# Side-chain substitutions in a minibinder against bacterial glutathione peroxidase

The target, a bacterial glutathione peroxidase: MSVYDYSYQSMEGKKVSLREYAGKVLVLVNTASKCGFTPQYEGLEKLYRKYRDQGLMVVGFPCNQFYQQEPGTNEEVQSFCKLRYGVTFPLSQKIEVRGENAHPLYRYLTSHTKFQGIGDKPEHQDFGKLLQKLYGKDVNDSSIKWNFTKFLIDRSGEIAGRFEPTTTPDEMEAAVKGCL

The starting design, a 93-residue minibinder: PSEREEKFLILVMSFAHLLDFPVDEFLKEQLYEMLREIYEYLKDDPELLEDAKEVKKSVKIRVEKAPPDQKPVKEEIYREFEKLVEEVEKHLQ

Folding the sequences together gives this model.
């Protein structure tokens, strides 16, 4: 099993197999429009534009599961991302990324990775406390914890990394380059 | 935590996280709207004050780390957050 065995529905309603991206480096990210991390769209677009001609693809997966921070229709989400952040990489239709009805791709991604923690930056420690309050003893399980969790996929379709929301797209750049 | 406390924590944490990014006019307007919403929560539920004070510490760190061109606008926003926390705190005494 690899990510190439999975597909998603595009914003236009077309089924897209991840096998269409075979040989590319992939960044897969669950997104939201009303999140404190939403400005990361700019960094993701910058990363995409910088490396797309070297084989980088970025795919966003809008998700409303983290306290309804993606409440709009698929059309509203796409319009917002394009107009506010100039996003040109593809977005799926809204999905679930955790729980009983999680999209099969996300079941695969989480079953093969672990939560990486929020890092040691002092300004992020209150976010760590929030996650502890929300998830309790399950805070370190493999489930997606918040919006803008990123997965890096190498050119062979193997998972090369998982990056929690506190790791910015700029901070991912070295890992992306390492896969290119 | 209660549903209302969770909603408040998410609001105030989202406010803090937005300060990791360059503040333009769009984001500044959004941040001020969020401050008004934070104030409404705190007026109705003074028990949330401790949560706000904890997040204020992380906001201060973000302001201290800001580049020179961003520091004035982030300091302004921090001072407004500080003022509303102090106003609620004074009202409780």
């Amino acid at each position: 099993m690899s990510v190439y065995d999975y597909s998603y529905q595009s914003m236009e309603g077309k089924k897209v197999s991840l096998r269409e991206y075979a040989g590319k480096v992939l960044v897969l990210v669950n997104t939201a429009s009303k999140c404190g991390f939403t400005p990361q769209y700019e960094g993701l677009e910058k990363l995409y534009r910088k490396y797309r001609d070297q084989g980088l693809m970025v795919v966003g997966f809008p998700c409303n599961q983290f306290y309804q921070q993606e409440p709009g229709t698929n059309e509203e989400v796409q319009s917002f991302c394009k107009l506010r952040y100039g996003v040109t990489f593809p977005l799926s239709q809204k999905i679930e990324v955790r729980g009983e009805n999680a999209h099969p791709l996300y079941r695969y991604l989480t079953s093969h990775t672990k939560f990486q923690g929020i890092g040691d930056k002092p300004e992020h420690q209150d976010f760590g406390k929030l996650l502890q309050k929300l998830y309790g003893k399950d805070v370190n399980d493999s489930s997606i914890k918040w919006n803008f969790t990123k997965f890096l996929i190498d050119r062979s379709g193997e998972i090369a990394g998982r990056f929690e929301p506190t790791t910015t797209p700029d901070e991912m750049e070295a890992a992306v380059k390492g896969c290119l | 935590p209660s549903e209302r406390e969770e909603k408040f924590l998410i609001l105030v944490m989202s406010f803090a996280h937005l300060l990791d990014f360059p503040v333009d006019e769009f984001l500044k307007e959004q941040l001020y709207e969020m401050l008004r919403e934070i104030y409404e929560y705190l007026k109705d539920d003074p028990e949330l004050l401790e949560d706000a004070k904890e997040v204020k510490k992380s906001v201060k760190i973000r302001v201290e780390k800001a580049p020179p061109d961003q520091k004035p606008v982030k300091e302004e926003i921090y001072r407004e957050f500080e003022k509303l926390v102090e106003e609620v705190e004074k009202h409780l005494q």

The site combined loop residues of the target, notably Gly36, Tyr67, Gln69 and Trp146, with helical surfaces around Phe37, at Arg84 and from Pro122 to Leu134. Binder helix 1 lay across the largely hydrophobic part, the following loop and helix 2 approached target Arg84, and helix 3 faced the target's acidic Glu123 and Asp126.

All structures and outcomes here came from computational prediction, not measurement. Each variant was built on the incumbent, the best design up to that point.

## Variant 1

Ile10Trp, Leu18Gly, Asp24Glu and Val55Tyr together underperformed in silico. On helix 1, Trp10 reached beyond target Tyr67 and Trp146 to Leu131, Leu134 and Tyr135, while Tyr55 on helix 3 hydrogen-bonded to the backbone of target Asp126. However, Gly18 gave up nearly all the packing against target Gly36 and Pro39, and Glu24 in the loop lost the salt bridge to target Arg84. Those losses may have outweighed the gains, or the larger rings may themselves have fitted poorly.

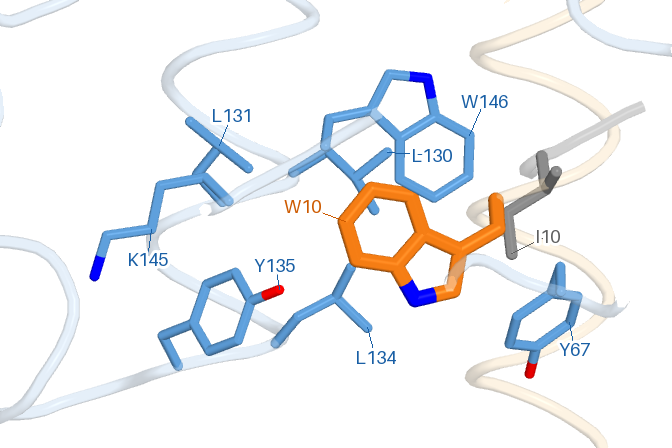
Ile10Trp, with the old side chain gray, the new one orange and target residues, including Tyr67, Leu134 and Trp146, blue. Only one of the repeated predictions is pictured each time, with dashes for its possible hydrogen bonds; only those that persist from model to model count as bonds in the text.

## Variant 2

Phe26Met, on helix 2, was predicted to be harmless, though no improvement. Methionine rested against target Arg84 as the ring had, suggesting that this contact did not require an aromatic group. The starting design remained the incumbent.

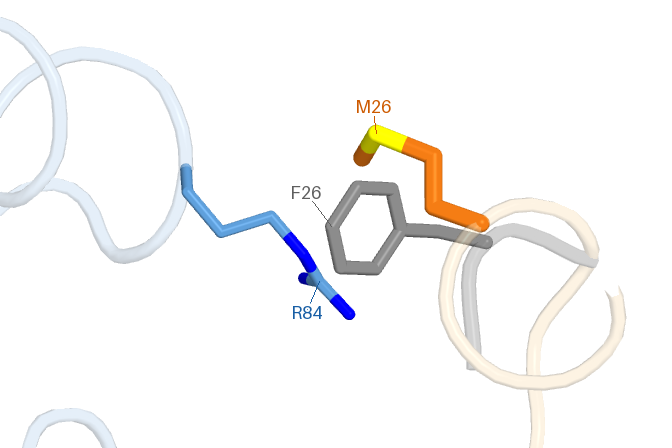
Phe26Met beside target Arg84.

## Variant 3

With Phe21Pro, predicted affinity was far lower. From the loop after helix 1, the phenylalanine had covered target Phe37, Pro39 and Gln40, whereas proline reached only Pro39. The lost coverage was the likely cost, although proline could also have strained the loop.

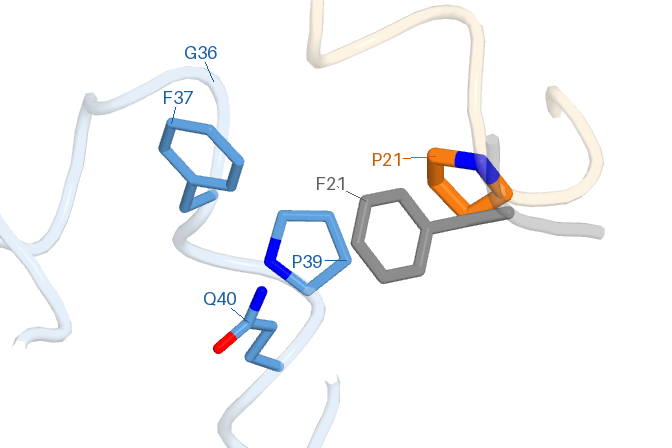
Phe21Pro with target Phe37, Pro39 and Gln40.

## Variant 4

Ser58Thr made little difference to the calculation and was not kept. Both side chains offered a hydroxyl from helix 3, hydrogen-bonding to target Asp126 while lying against Glu123. Threonine added some packing against Asp126, to no evident benefit.

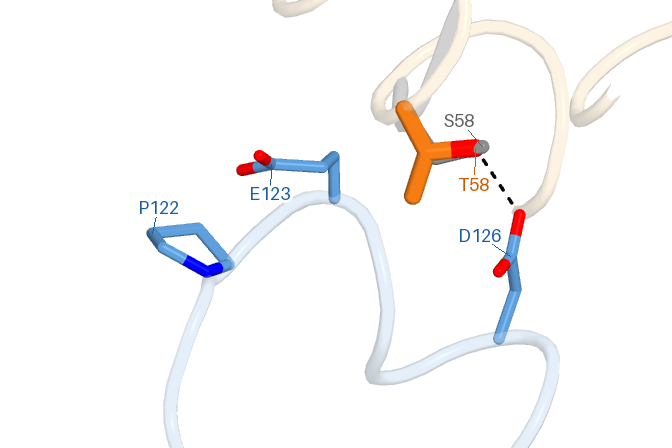
Ser58Thr near target Pro122, Glu123 and Asp126.

## Variant 5

Ile10Val outperformed the starting design in silico and became the incumbent. Although one carbon smaller, valine retained the contacts with target Tyr67 and Trp146, and binder Glu6 picked up packing against Tyr67. The smaller branched side chain may have let helix 1 settle more comfortably on these aromatics, but the contacts alone offered little explanation.

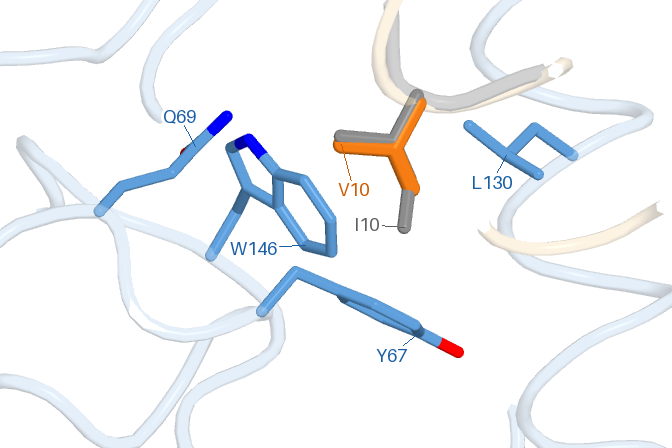
Ile10Val among target Tyr67, Leu130 and Trp146.

## Variant 6

Leu27Asp, on helix 2, was predicted to be helpful and was carried forward. Leucine had only grazed target Arg84, whereas aspartate formed a salt bridge with it, joining binder Asp24. A second carboxylate plausibly suited the positive guanidinium better than a loosely placed hydrocarbon. Elsewhere, binder Asp20 gained a hydrogen bond to target His124.

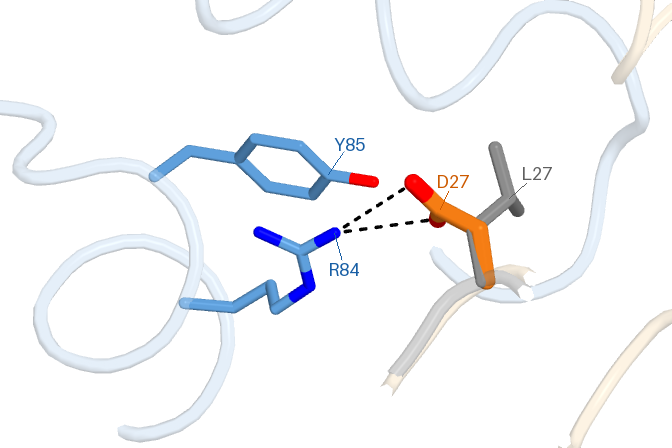
Leu27Asp beside target Arg84 and Tyr85.

## Variant 7

Glu6Ile was disfavored by the calculation. Near the start of helix 1, glutamate had hydrogen-bonded to target Tyr67 and leaned on Leu134. Isoleucine touched both but could not make the hydrogen bond, a plausible reason for the decline. Binder Phe21 also lost contact with target Phe37, while binder Leu9 gained one with target Lys133.

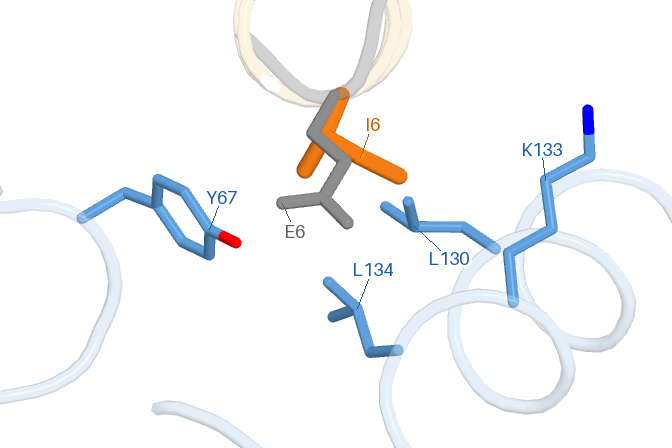
Glu6Ile with target Tyr67, Lys133 and Leu134.

## Variant 8

Met13Leu left predicted affinity about the same, and the incumbent stood. From the middle of helix 1, either side chain nestled against target Asp126, Phe127 and Leu130, so this patch appeared to accept similar hydrophobic bulk whether branched or not.

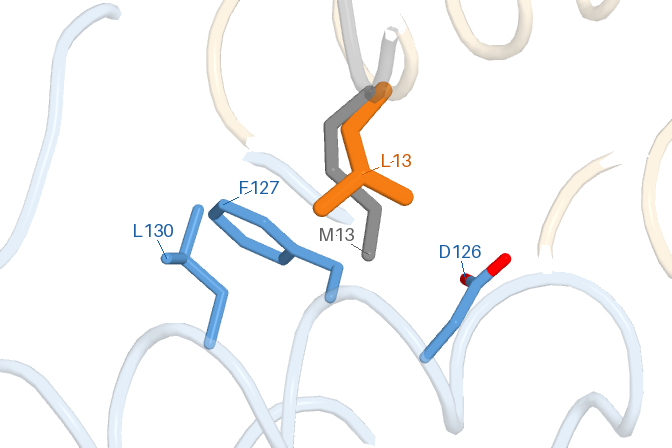
Met13Leu against target Asp126, Phe127 and Leu130.

## Variant 9

The combination of Glu6Val, Leu18Phe, Phe26Met and Lys65Glu was expected to hurt badly. Val6 lacked the hydrogen bond to target Tyr67, and Phe18 kept target Pro39 but lost Gly36. On helix 3, Glu65 replaced a salt bridge to target Glu123 with a presumably repulsive pairing of acids. The contacts from binder Asp20 to target His124 and binder Phe21 to target Phe37 also disappeared. Met26 still met target Arg84 and had been harmless alone, so suspicion fell on the other three substitutions.

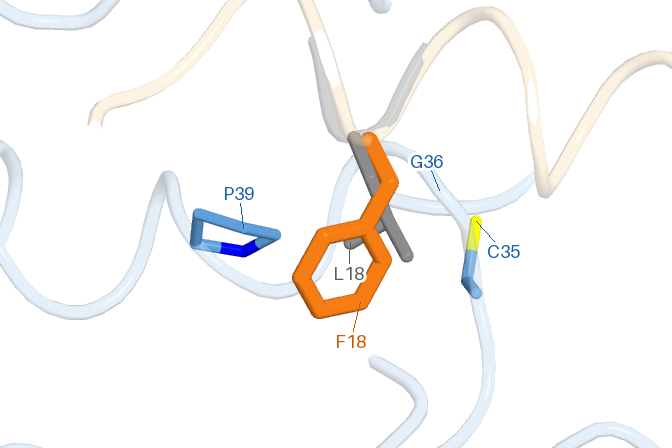
Leu18Phe near target Cys35, Gly36 and Pro39.

## Variant 10

Glu6Gln, Leu18Ile, Phe26Lys and Arg62His together underperformed by a wide margin in silico. The binder could not be placed reliably, so its new contacts were unknown. In the incumbent, these positions had engaged target Tyr67 and Leu134, Gly36 and Pro39, Arg84, and Glu123, respectively. Lysine near Arg84 might have been repelled, but no single cause could be identified.

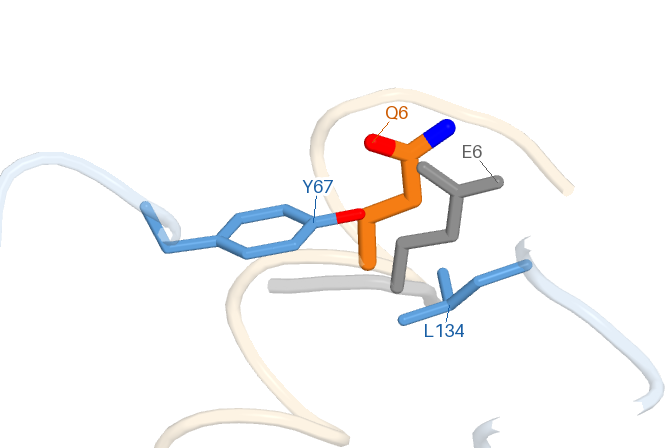
Glu6Gln near target Tyr67 and Leu134, with the variant superimposed on the earlier design's pose.

## Variant 11

His17Glu was predicted to be very harmful. Late in helix 1, the imidazole had spanned target Gly36, Phe37 and Phe127. Glutamate kept the first two but lost Phe127, and a carboxylate was probably costly to bury beside aromatic rings. A salt bridge appearing between binder Asp51 and target Lys133 did not compensate.

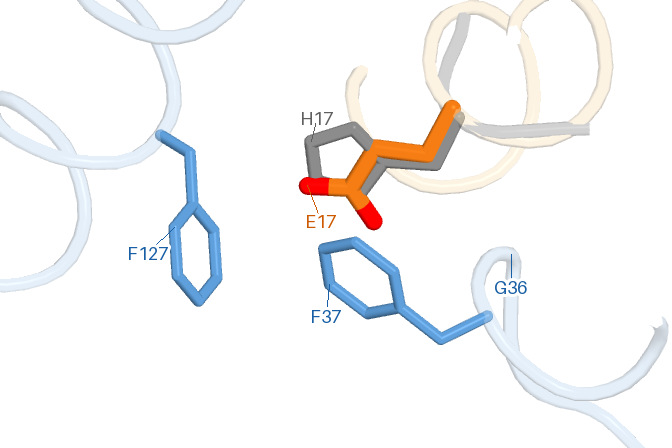
His17Glu among target Gly36, Phe37 and Phe127.

## Variant 12

With Glu6Lys, Val10Ile, His17Phe and Arg62Leu, predicted affinity was much lower, and the modelled pose was too uncertain to interpret. The set reversed the favorable valine substitution and replaced the residues that had hydrogen-bonded to target Tyr67 and the Glu123 backbone. It therefore left open whether phenylalanine alone could stand in for binder His17.

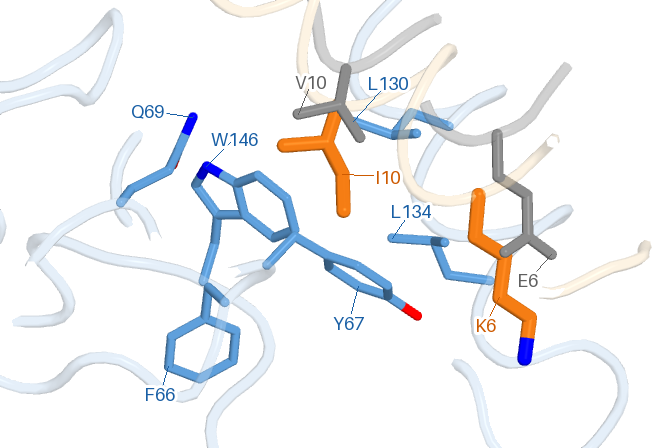
Val10Ile and Glu6Lys with target Tyr67, Leu134 and Trp146.

## Variant 13

Met13Leu, Ser14Asp, Phe26Tyr and Asp69Glu were jointly favored by the calculation, and all four entered the incumbent. On helix 1, Asp14 preserved serine's hydrogen bond to target Gln69, added another to the Gly36 backbone and fitted against Cys35 and Gly36. Leu13 kept methionine's partners, Tyr26 only brushed target Arg84, and binder position 69 on helix 4 had no persistent target contact before or after. A carboxylate is a good acceptor for a loop's backbone amide, which offered a plausible explanation, but Ser14Asp was never tested alone.

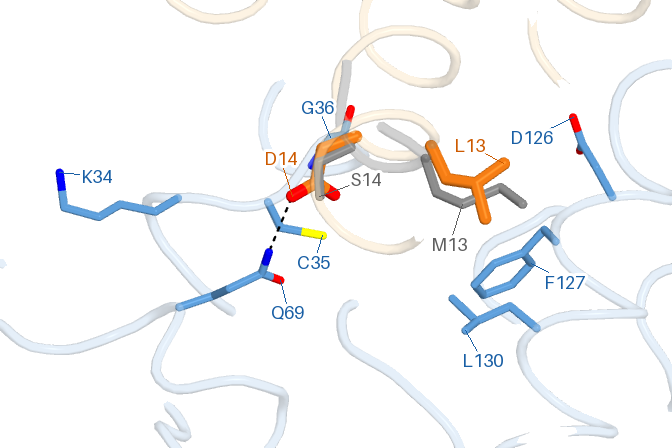
Met13Leu and Ser14Asp with target Cys35, Gly36, Gln69, Phe127 and Leu130.

## Variant 14

His17Met, Asp24Tyr, Val55Lys and Ile61Gly were strongly disfavored by the calculation as a group. Met17 missed target Phe127, as glutamate had, and Tyr24 gave up the salt bridge to target Arg84. On helix 3, Gly61 no longer covered target Pro122 and Glu123. Binder Lys55 and Arg62 both gained salt bridges to target Asp126, apparently too little to offset losses spread across the site.

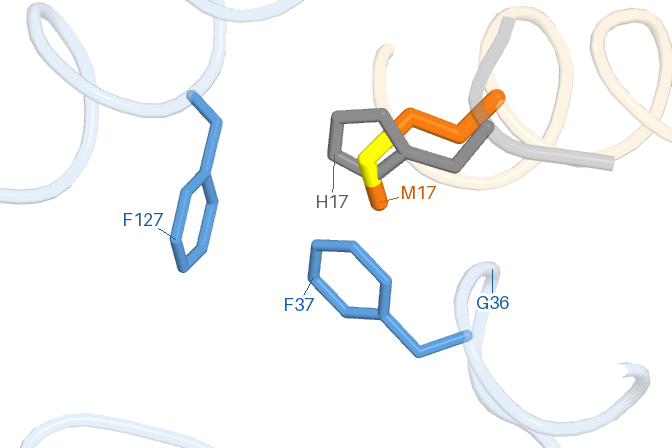
His17Met beside target Gly36, Phe37 and Phe127.

## Variant 15

Pro1Ser was expected neither to help nor to hurt, and was not adopted. The N-terminal proline's contact with target Lys133 vanished, while binder Glu6 gained one with that lysine. Binder Asp20 lost its bond to target His124, and binder Phe21 its contact with target Phe37, suggesting that neither interaction was decisive.

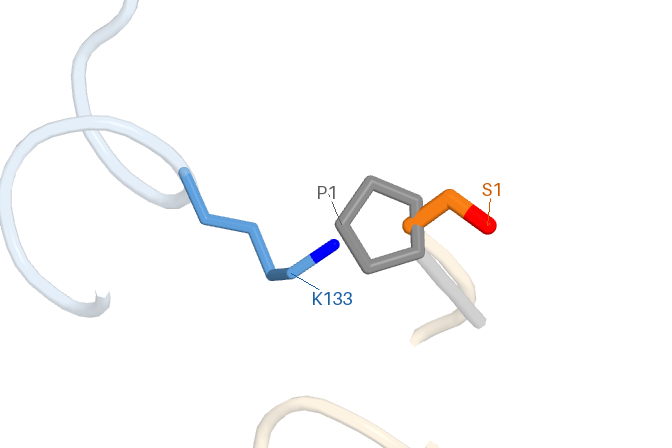
Pro1Ser near target Lys133.

## Variant 16

Asp20Ser performed about as well as the incumbent in silico and did not replace it. At the end of helix 1, aspartate had hydrogen-bonded to target His124 while sitting close to the like charge of Glu123. Serine made no lasting contact, so losing the bond and relieving the repulsion may have cancelled out. Binder Glu54 also gained a salt bridge to target Lys129.

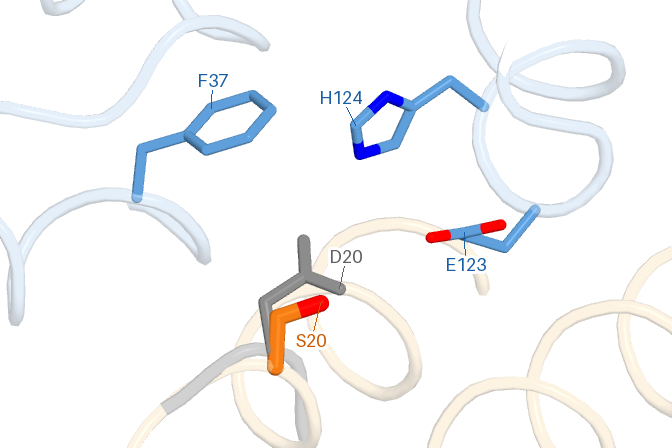
Asp20Ser with target Phe37, Glu123 and His124.

## Variant 17

Together, Glu6Gly, Asp24Gly, Ser58Asp and Lys65Phe lowered predicted affinity sharply. The glycines removed the hydrogen bond to target Tyr67 and a salt bridge to target Arg84, and may have loosened the backbone. Asp58 put a negative charge beside target Asp126 in place of a hydrogen bond, while Phe65 abandoned the salt bridge to target Glu123. Any of these could have contributed.

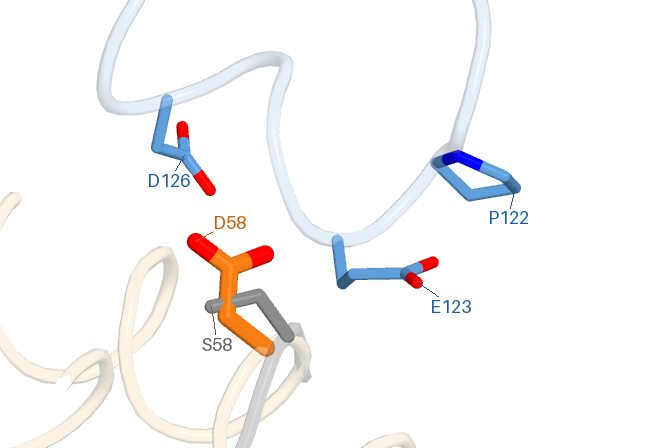
Ser58Asp near target Pro122, Glu123 and Asp126.

## The final design and what the target wants

The best design was variant 13: PSEREEKFLVLVLDFAHLLDFPVDEYDKEQLYEMLREIYEYLKDDPELLEDAKEVKKSVKIRVEKAPPEQKPVKEEIYREFEKLVEEVEKHLQ

It carried Ile10Val, Met13Leu, Ser14Asp, Phe26Tyr, Leu27Asp and Asp69Glu. Its interface was modelled with confidence, and it far outperformed the starting design in silico.

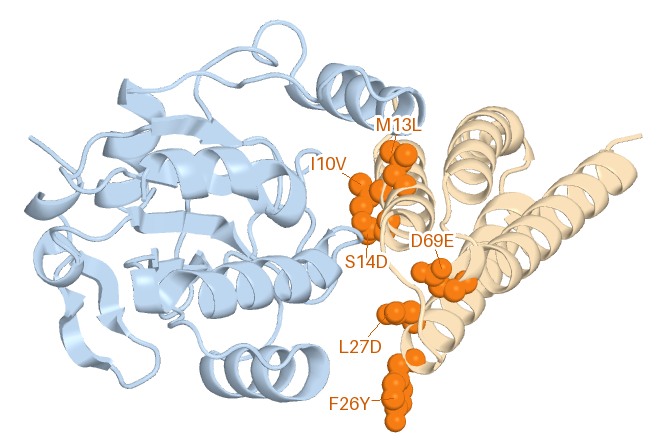
The final complex, with the target pale blue, the binder pale orange and side chains that differ from the start as orange spheres.

The predictions favored a closely fitted hydrophobic face on helix 1: a compact valine at position 10 against target Tyr67 and Trp146, and leucine or methionine at 13 against target Phe127 and Leu130. Binder His17 and Phe21, the rings beside target Phe37, had the clearest claim to carrying the interface, since a single substitution at either was predicted to be very harmful. Binder Leu18 and Ile61 also supplied packing, though they were changed only in groups.

Around that face, the calculation preferred complementary polar groups: glutamate at 6 for target Tyr67, and aspartate at 27, alongside Asp24, for target Arg84. Grouped substitutions gave weaker support to aspartate at 14 by the target's Gly36 loop, and to a small hydroxyl side chain at 58 with basic residues at 62 and 65 facing target Glu123 and Asp126. Binder positions 1, 20 and 26 tolerated some change.

The predictions argued against a carboxylate at 17, proline at 21 and a purely hydrophobic residue at 6. Less directly, they also disfavored glycine at contact positions and new acids opposite the target's acidic helix.